Side-chain replacements in a nanobody directed at the quinol monooxygenase YgiN

A protein surface that mixes oily side chains with charged ones poses a double problem: a binder must shield the first kind from water without leaving the second stranded. The target here, the quinol monooxygenase YgiN from Pseudoduganella, carries such a mixture on its helices and strands. Every structure and every effect on binding described below is a computational prediction, not a measurement.

Target sequence: MIAISARITLAPEFTAAFGQAAAAIIAPTREESGCNYYVFGRDIEDANVILISEEWASEEALLDHLKSAHITDFLKKTQAMKMLGLEVKKYRVSSVGGMDS

Starting nanobody (VHH) sequence: EVQLVESGGGLVQAGGSLRLSCAASGRTFFINSMGWFRQAPGKERTFVARIIVFFNYTYYADSVKGRFTISRDNAKNTVYLQMNSLKPEDTAIYYCAAIELDDDGREYYYWGQGTQVTVSS

Computed backbone of the complex, before any changes:
């Protein structure tokens, strides 16, 4: 199982447009068979920072996602937007459960 | 529409190292990933390493894991293949590829001319 944590800092003039483009990929991504969790949020302390939390059933599922039509379209729409920072971490996870597990 | 120029091939002793470079130019806007493939004499071209450009997500053929590292210079549209602990069986023409996806997720490949890597025993 794979978890992804990402932090994107945008130039302020791109924040709204990025959010609109990102909204378009949420439902298609959540419909992918290996997608367990997929959320974009804004940092409470900085509206120009987008935090992304993802969970994928396997590395193959993640790779299929990164090659998907909706991610490809998202990248085309956002590649001219100035990013002031991008940090992505991949976690290999042996198990996931509730606080009672 | 995408031009790829490889460099860094050559002759090297077993156990040695080489670093290949591939510079992309032209219409690179739609490139999903870049990678390296290789073709030994009399064999089919086979996958070596690939990097998904936006995410810097890398993956490798089993035969090169732990020995080869693909990386990208974000400023230059250039990818590198650091090849360590080279073996005679790594001898091949190494091809850089740039991979574009259409709206259906189908892959379209742009290829470089290839660079020869020869590993002597």
């Amino acid at each position: 199982m794979i978890a992804i944590s990402a932090r994107i800092t945008l130039a302020p003039e791109f924040t709204a447009a990025f959010g609109q483009a990102a909204a378009a990929i949420i439902a298609p991504t959540r419909e992918e068979s290996g997608c367990n969790y997929y959320v974009f949020g804004r940092d409470i302390e900085d509206a120009n920072v987008i935090l992304i939390s993802e969970e994928w059933a396997s590395e193959e599922a993640l790779l299929d996602h990164l090659k998907s039509a909706h991610i490809t379209d998202f990248l085309k729409k956002t590649q001219a937007m100035k990013m002031l920072g991008l940090e992505v971490k991949k976690y290999r996870v042996s198990s996931v459960g509730g606080m009672d597990s | 529409e995408v031009q790829l120029v490889e460099s860094g091939g050559g002759l090297v002793q077993a156990g040695g190292s080489l670093r290949l470079s591939c510079a992309a130019s032209g219409r690179t806007f739609f490139i999903n990933s870049m990678g390296w493939f290789r073709q030994a004499p009399g064999k089919e071209r086979t996958f070596v390493a690939r990097i998904i450009v936006f995410f810097n997500y890398t993956y490798y053929a089993d035969s090169v894991k732990g020995r080869f590292t693909i990386s990208r210079d974000n400023a230059k549209n250039t990818v590198y293949l650091q090849m360590n602990s080279l073996k005679p069986e790594d001898t091949a023409i190494y091809y850089c590829a740039a991979i574009e996806l259409d709206d259906d997720g189908r892959e379209y490949y742009y290829w470089g001319q290839g660079t020869q890597v020869t590993v002597s025993s």

Residues are numbered sequentially along each chain, without an antibody numbering scheme. All replacements are in the binder, and each trial is built on and compared with the incumbent, the best design up to that point. The starting nanobody is the first incumbent, and it cannot be placed reliably on the target.

(1) Predicted affinity for the target after F30L/F55H/Y57F: reduced. The replacements remove an aromatic ring from CDR1 and, in CDR2, exchange a phenyl ring for a more polar imidazole and delete a hydroxyl. Neither design has a dependable pose, so no contact explains the loss. The starting design stays.

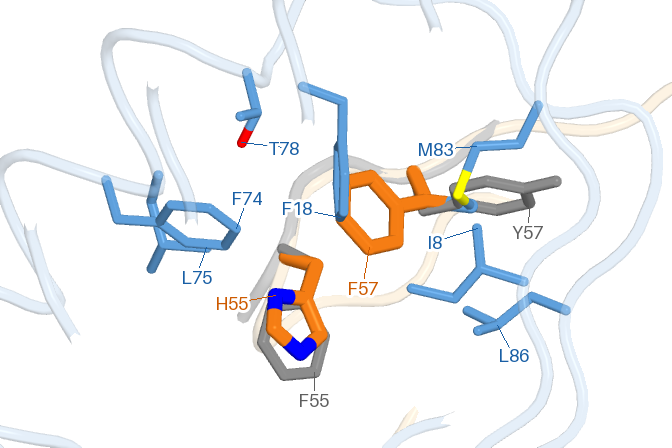
Y57F and F55H near target I8, F74, L75, M83 and L86, with the old binder overlaid on the new pose; old side chains are gray, new ones orange and target residues blue. Each close-up shows one of several predicted models, with close polar atoms joined by dashes; the text follows the consensus of the predictions, so the two can differ.

(2) Introducing N32L/F54L into the binder lowers its predicted affinity. Leucine displaces a polar amide in CDR1 and an aromatic ring in CDR2. The binding mode remains unresolved, the two effects cannot be separated, and neither replacement is kept.

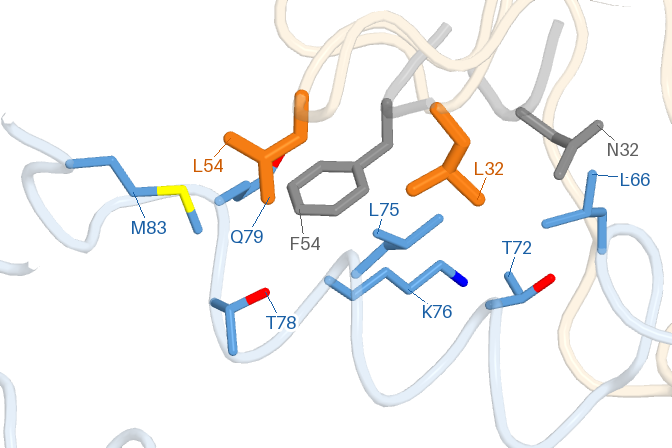
F54L and N32L with target L66, T72, L75, K76, Q79 and M83.

(3) The F55L variant is predicted to lose affinity. This CDR2 position stays hydrophobic but becomes smaller and branched. The loss belongs to this one replacement in the starting background, although without a trustworthy pose its cause is unknown. The incumbent stands.

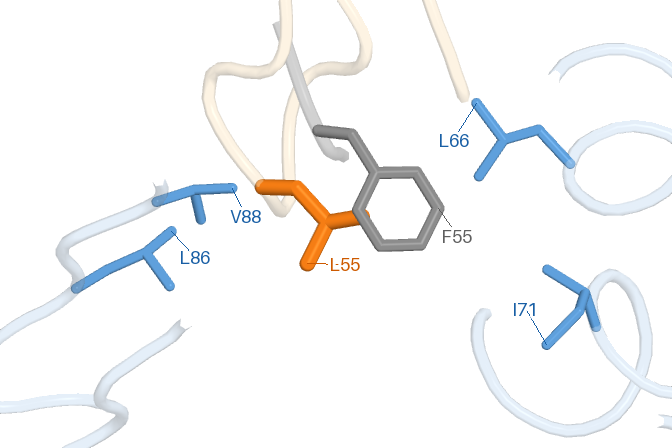
F55L with target L66, I71, L86 and V88.

(4) Consider F30N/F54D/F55Y, which is expected to hurt binding. Phenylalanines in CDR1 and CDR2 give way to an amide, a carboxylate and a phenol, making both loops more polar. Lost hydrophobic surface may matter, but no settled complex is available to check this. The set is discarded.

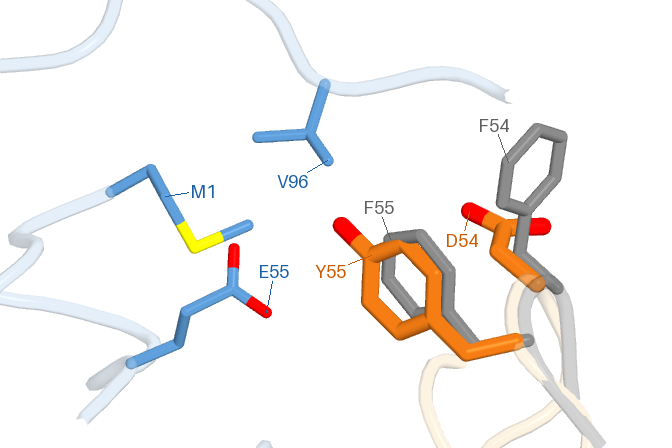
F55Y and F54D near target M1, E55 and V96, with the old binder overlaid on the new pose.

(5) The binder with Y57L/G105L underperforms the incumbent in predicted binding. CDR2 loses a ring and its hydroxyl, while CDR3 trades a flexible glycine for a bulky side chain. Placement on the target is still uncertain, leaving the result unexplained, and the pair is dropped.

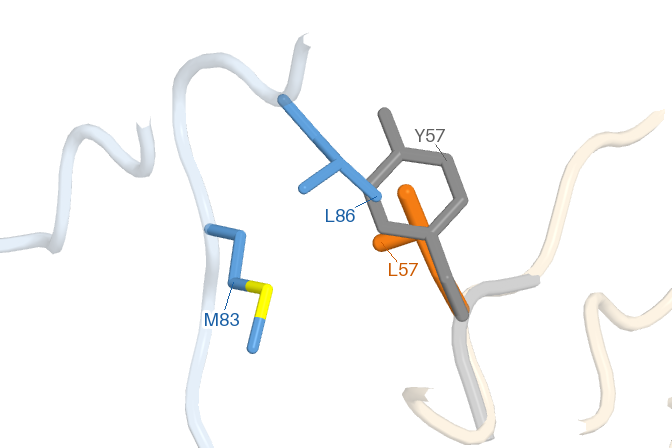
Y57L near target M83 and L86, with the old binder overlaid on the new pose.

(6) Predicted affinity after F30Y/D103S: essentially unchanged. CDR1 keeps its ring and adds a hydroxyl, and CDR3 sheds a negative charge. A tie between two poorly placed designs says little about either position. The incumbent is retained.

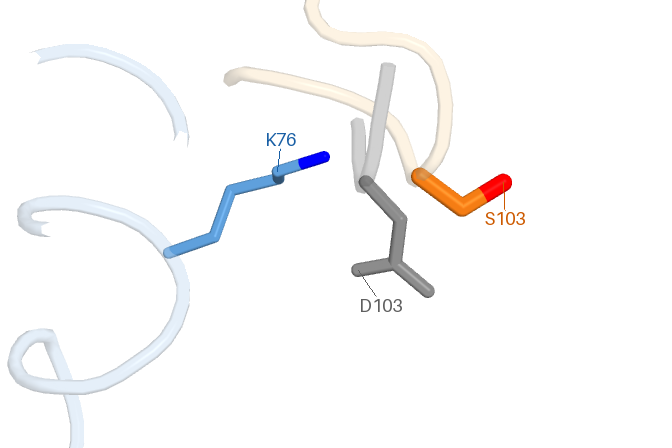
D103S near target K76, with the old binder overlaid on the new pose.

(7) Introducing I52V/L101K/D103E keeps predicted affinity about where it was. A branched CDR2 side chain is shortened, and CDR3 receives a positive charge and a longer acid. No defined interface emerges, and the set is not adopted.

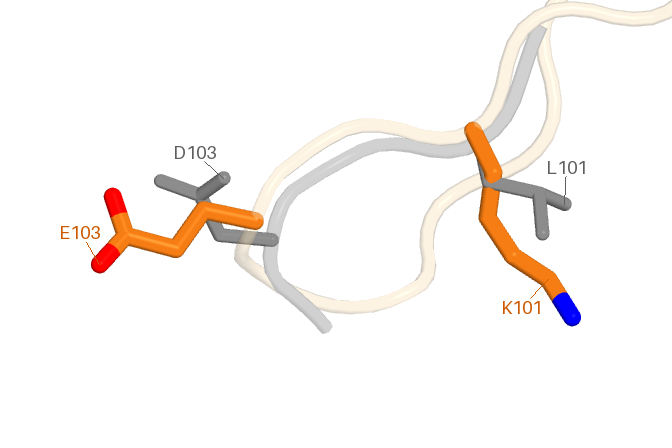
L101K and D103E, with the old binder overlaid on the new pose and no target residue near enough to draw.

(8) The N32V/F54R/F55W variant loses affinity in the prediction. Valine replaces the CDR1 amide, while CDR2 takes on a long cation beside a bulky indole. The pose is again too uncertain to single out a cause, and the starting design remains.

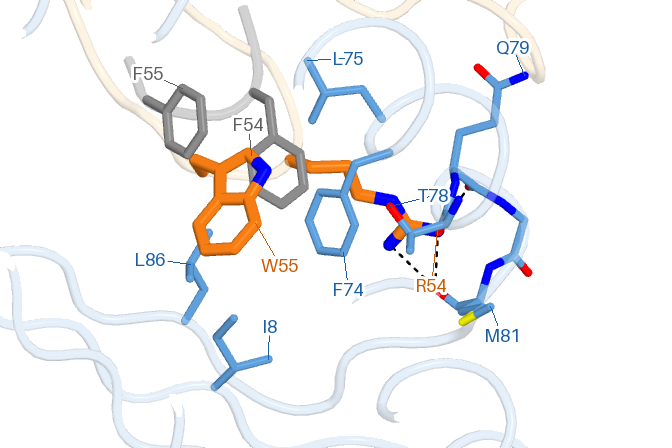
F55W and F54R with target I8, F74, L75, Q79, M81 and L86.

(9) F54M is predicted to help binding. The nanobody now adopts a credible pose, with M54 of CDR2 resting against target L66, I71, F74 and L75, a hydrophobic cluster on the helices. Methionine is unbranched and flexible, so it may fit among these residues in a way that a rigid phenyl ring cannot. That reading is compatible with the losses of the leucine, aspartate and arginine variants, though each carried other replacements. F54M is carried forward.

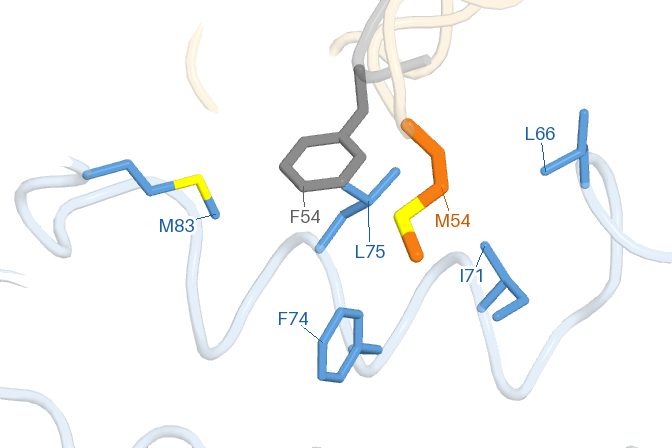
F54M with target L66, I71, F74, L75 and M83.

(10) The binder with F30I/Y57S/D103Y falls far below the incumbent in predicted binding. In the incumbent, binder F30 lies against target K76, and binder D103 forms a salt bridge with the same lysine. Binder Y57 donates a hydrogen bond to target E59 and touches target L62, L63, L66 and K90. The variant has no reliable pose. Serine cannot cover the area of a tyrosine, and tyrosine cannot supply the charge of an aspartate, so several losses may add up. The set is rejected.

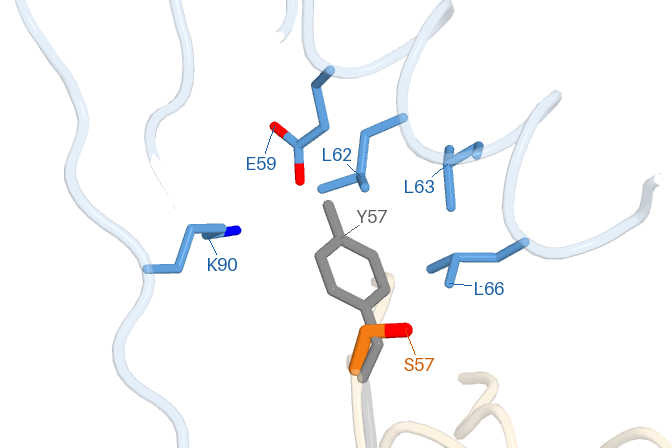
Y57S with target E59, L62, L63, L66 and K90, the variant overlaid on the earlier design's pose.

(11) Predicted affinity after F55L/Y59F/D104S: greatly improved. In CDR2, F55 touched target A6, I52 and V88, whereas L55 reaches target I8, M83 and L86. Binder Y59 touched target L63 and hydrogen-bonded to target K67; F59 gives up that bond and spreads over target L62, L63 and L66. Position 104 in CDR3 makes no lasting contact before or after. Binder Y57 also changes partners, exchanging its hydrogen bond to target E59 for one to target E54 and settling against that residue and target I4, while binder M54 leaves target L66 and L75. CDR2 appears to have reseated across the helices and strands. No single replacement can be credited, and since F55L alone was unfavorable in trial 3, its value probably depends on its neighbors. All three are carried forward.

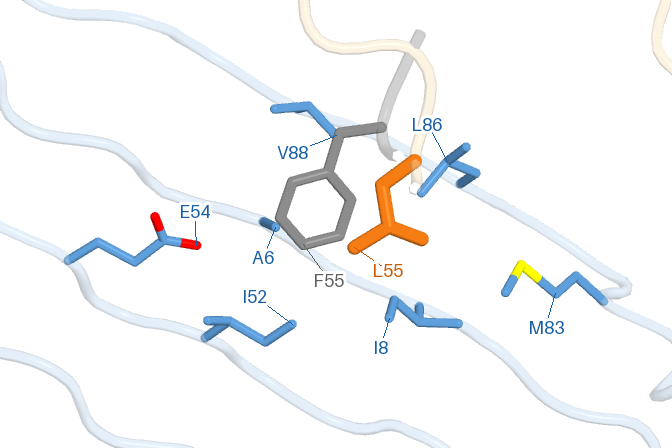
F55L with target A6, I8, I52, M83, L86 and V88.

(12) Introducing F30W/R50L/V53E sharply lowers predicted affinity. In the incumbent, binder F30 touches target K76, and in CDR2 V53 touches target L75 while R50 sits near the like charge of target K67. The variant can no longer be placed with confidence. Removing that repulsion might be expected to help, but any benefit is outweighed, perhaps by putting a carboxylate beside a leucine or by enlarging the CDR1 ring. The incumbent stays.

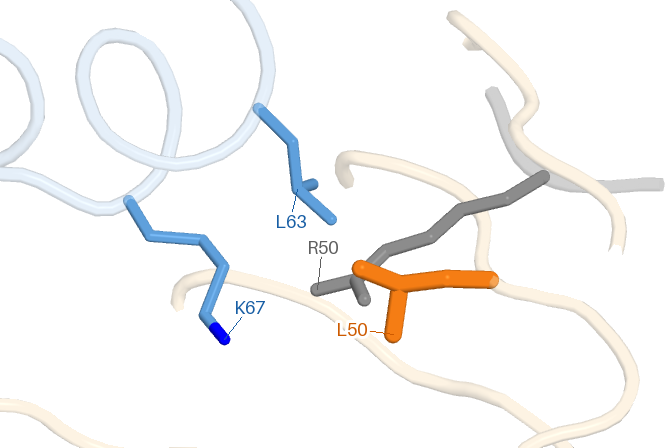
R50L with target L63 and K67.

(13) The T58R variant is predicted to lose much of its affinity. T58 in CDR2 makes a backbone hydrogen bond to target K90, and with arginine the pose becomes unreliable. Arginine retains the same backbone groups, so this contact alone does not explain the result. A new positive charge near the lysine, or loss of threonine's preference for an extended backbone, could be responsible. Threonine is kept.

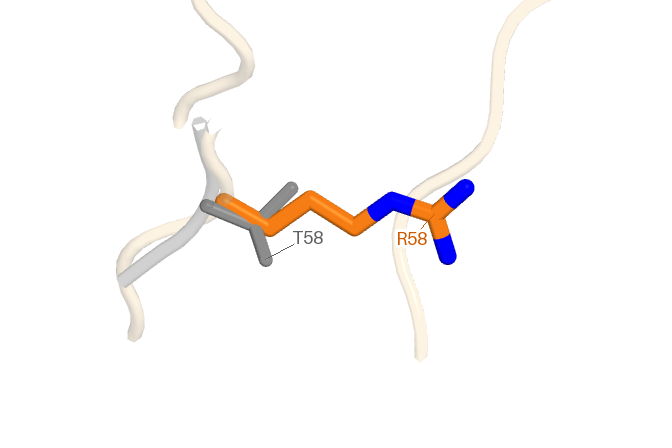
T58R, with no target residue near enough to draw.

(14) Consider F29L/I52V, which is expected to help binding. F29 in CDR1 lay against target Q79, whereas L29 has no persistent partner. Binder position 52 touches target L66 as either isoleucine or valine. The new contacts arise nearby: binder R50 meets target L63, binder M54 regains target L66, and binder Y57 reaches target V88. Smaller side chains may let CDR2 settle closer, but neither replacement is tested alone, and I52V was part of a neutral set in trial 7. Both are carried forward.

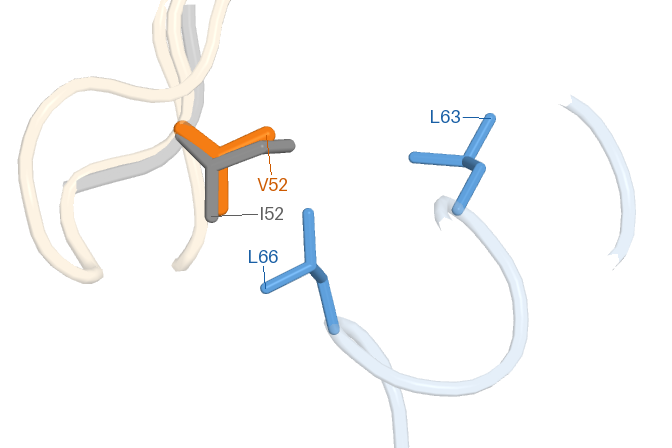
I52V with target L63 and L66.

(15) The binder with F30M/M54Y/Y57L underperforms the incumbent by a wide predicted margin. Binder M30 still touches target K76 but loses the contact F30 had with target Q79. Binder Y54 keeps methionine's partners, target L66, I71 and F74, and adds a hydrogen bond to target Y38. Binder L57 retains target L66 and V88 but loses target I4, L62 and E54, including the hydrogen bond. Binder L55 slips from target M83 and L86 toward V88. The stripped-down position 57 is a plausible cause, though not an isolated one, and the new hydrogen bond does not rescue the set, which is discarded.

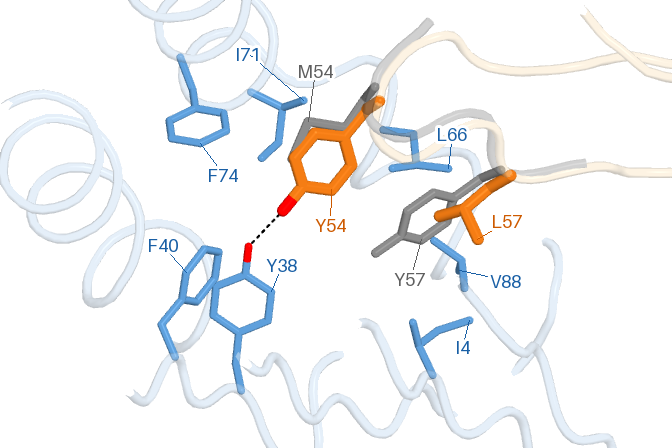
M54Y and Y57L with target I4, Y38, L66, I71, F74 and V88.

(16) Predicted affinity after F59W: greatly reduced. Like F59, the tryptophan touches target E59, L63 and L66, but it misses target L62. Binder R50 leaves target L63 and again approaches the like charge of target K67, and binder L55 loses target M83. A new backbone hydrogen bond from binder L29 to target Q79 does not compensate. The indole seems too large for this spot, displacing other parts of CDR2. Phenylalanine stays.

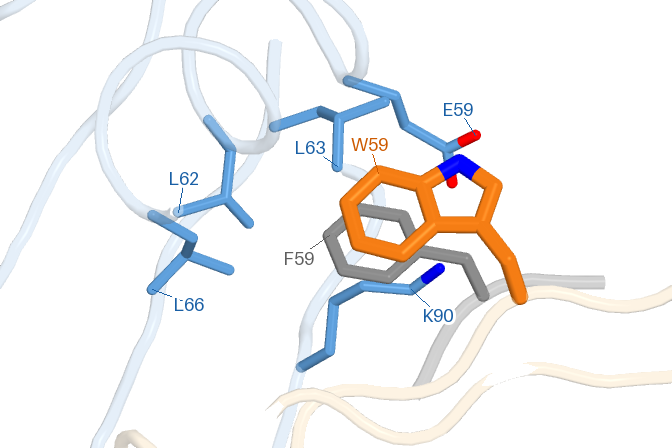
F59W with target E59, L62, L63, L66 and K90.

(17) Introducing L55D/E107G lowers predicted affinity severely. In the incumbent, binder L55 sits among target I8, M83 and L86, and E107 of CDR3 lies along target K67 and forms a salt bridge with it. The variant has no dependable pose. Burying a carboxylate among nonpolar residues is costly, and glycine removes the charge pair, so either replacement could account for the loss. Neither is kept.

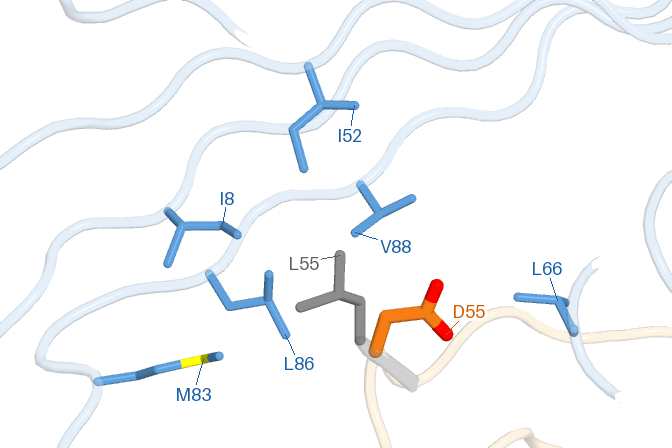
L55D with target I8, I52, M83, L86 and V88, the variant overlaid on the earlier design's pose.

The best design overall is that of trial 14, carrying F29L/I52V/F54M/F55L/Y59F/D104S. It has a confidently modelled interface and is predicted to bind far better than the starting nanobody.

Final sequence: EVQLVESGGGLVQAGGSLRLSCAASGRTLFINSMGWFRQAPGKERTFVARIVVMLNYTFYADSVKGRFTISRDNAKNTVYLQMNSLKPEDTAIYYCAAIELDDSGREYYYWGQGTQVTVSS

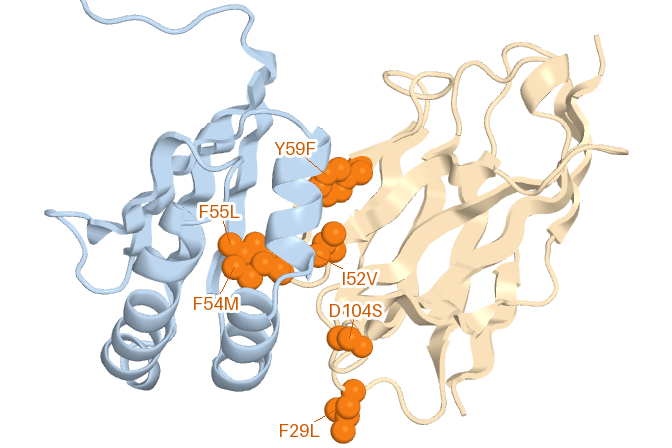
The whole final complex, with the target pale blue, the binder pale orange and side chains that differ from the start as orange spheres.

The predictions favor a binder whose CDR2 covers the target's hydrophobic helix and strand residues with closely fitted side chains. Position 54 suits a flexible methionine against target L66, I71 and F74. In that setting, position 55 suits leucine against target I8, M83 and L86. Tyrosine at 57 serves both chemistries of the site, touching target I4, L62, L66 and V88 while hydrogen-bonding to target E54. Phenylalanine at 59 covers target L62, L63 and L66, and a compact valine at 52 also meets L66. Threonine at 58 accompanies a backbone hydrogen bond to target K90.

Around this core, the favored design rests F30 against target K76 and Q79, R50 against target L63 and L101 against target K67, while N32 hydrogen-bonds to the backbone of target L66. Its charge pairs are binder E107 with target K67, and framework K65 with target E59, although K65 also lies near the like charge of target R92.

The predictions argue most directly against tryptophan at binder position 59 and arginine at 58. With less certainty, because these came in combinations, they disfavor charged residues at 53, 54 or 55, smaller side chains at 57, and loss of the acid at 107. They favor hydrophobic side chains of the right size and shape over added bulk, with charges placed where the target offers a partner.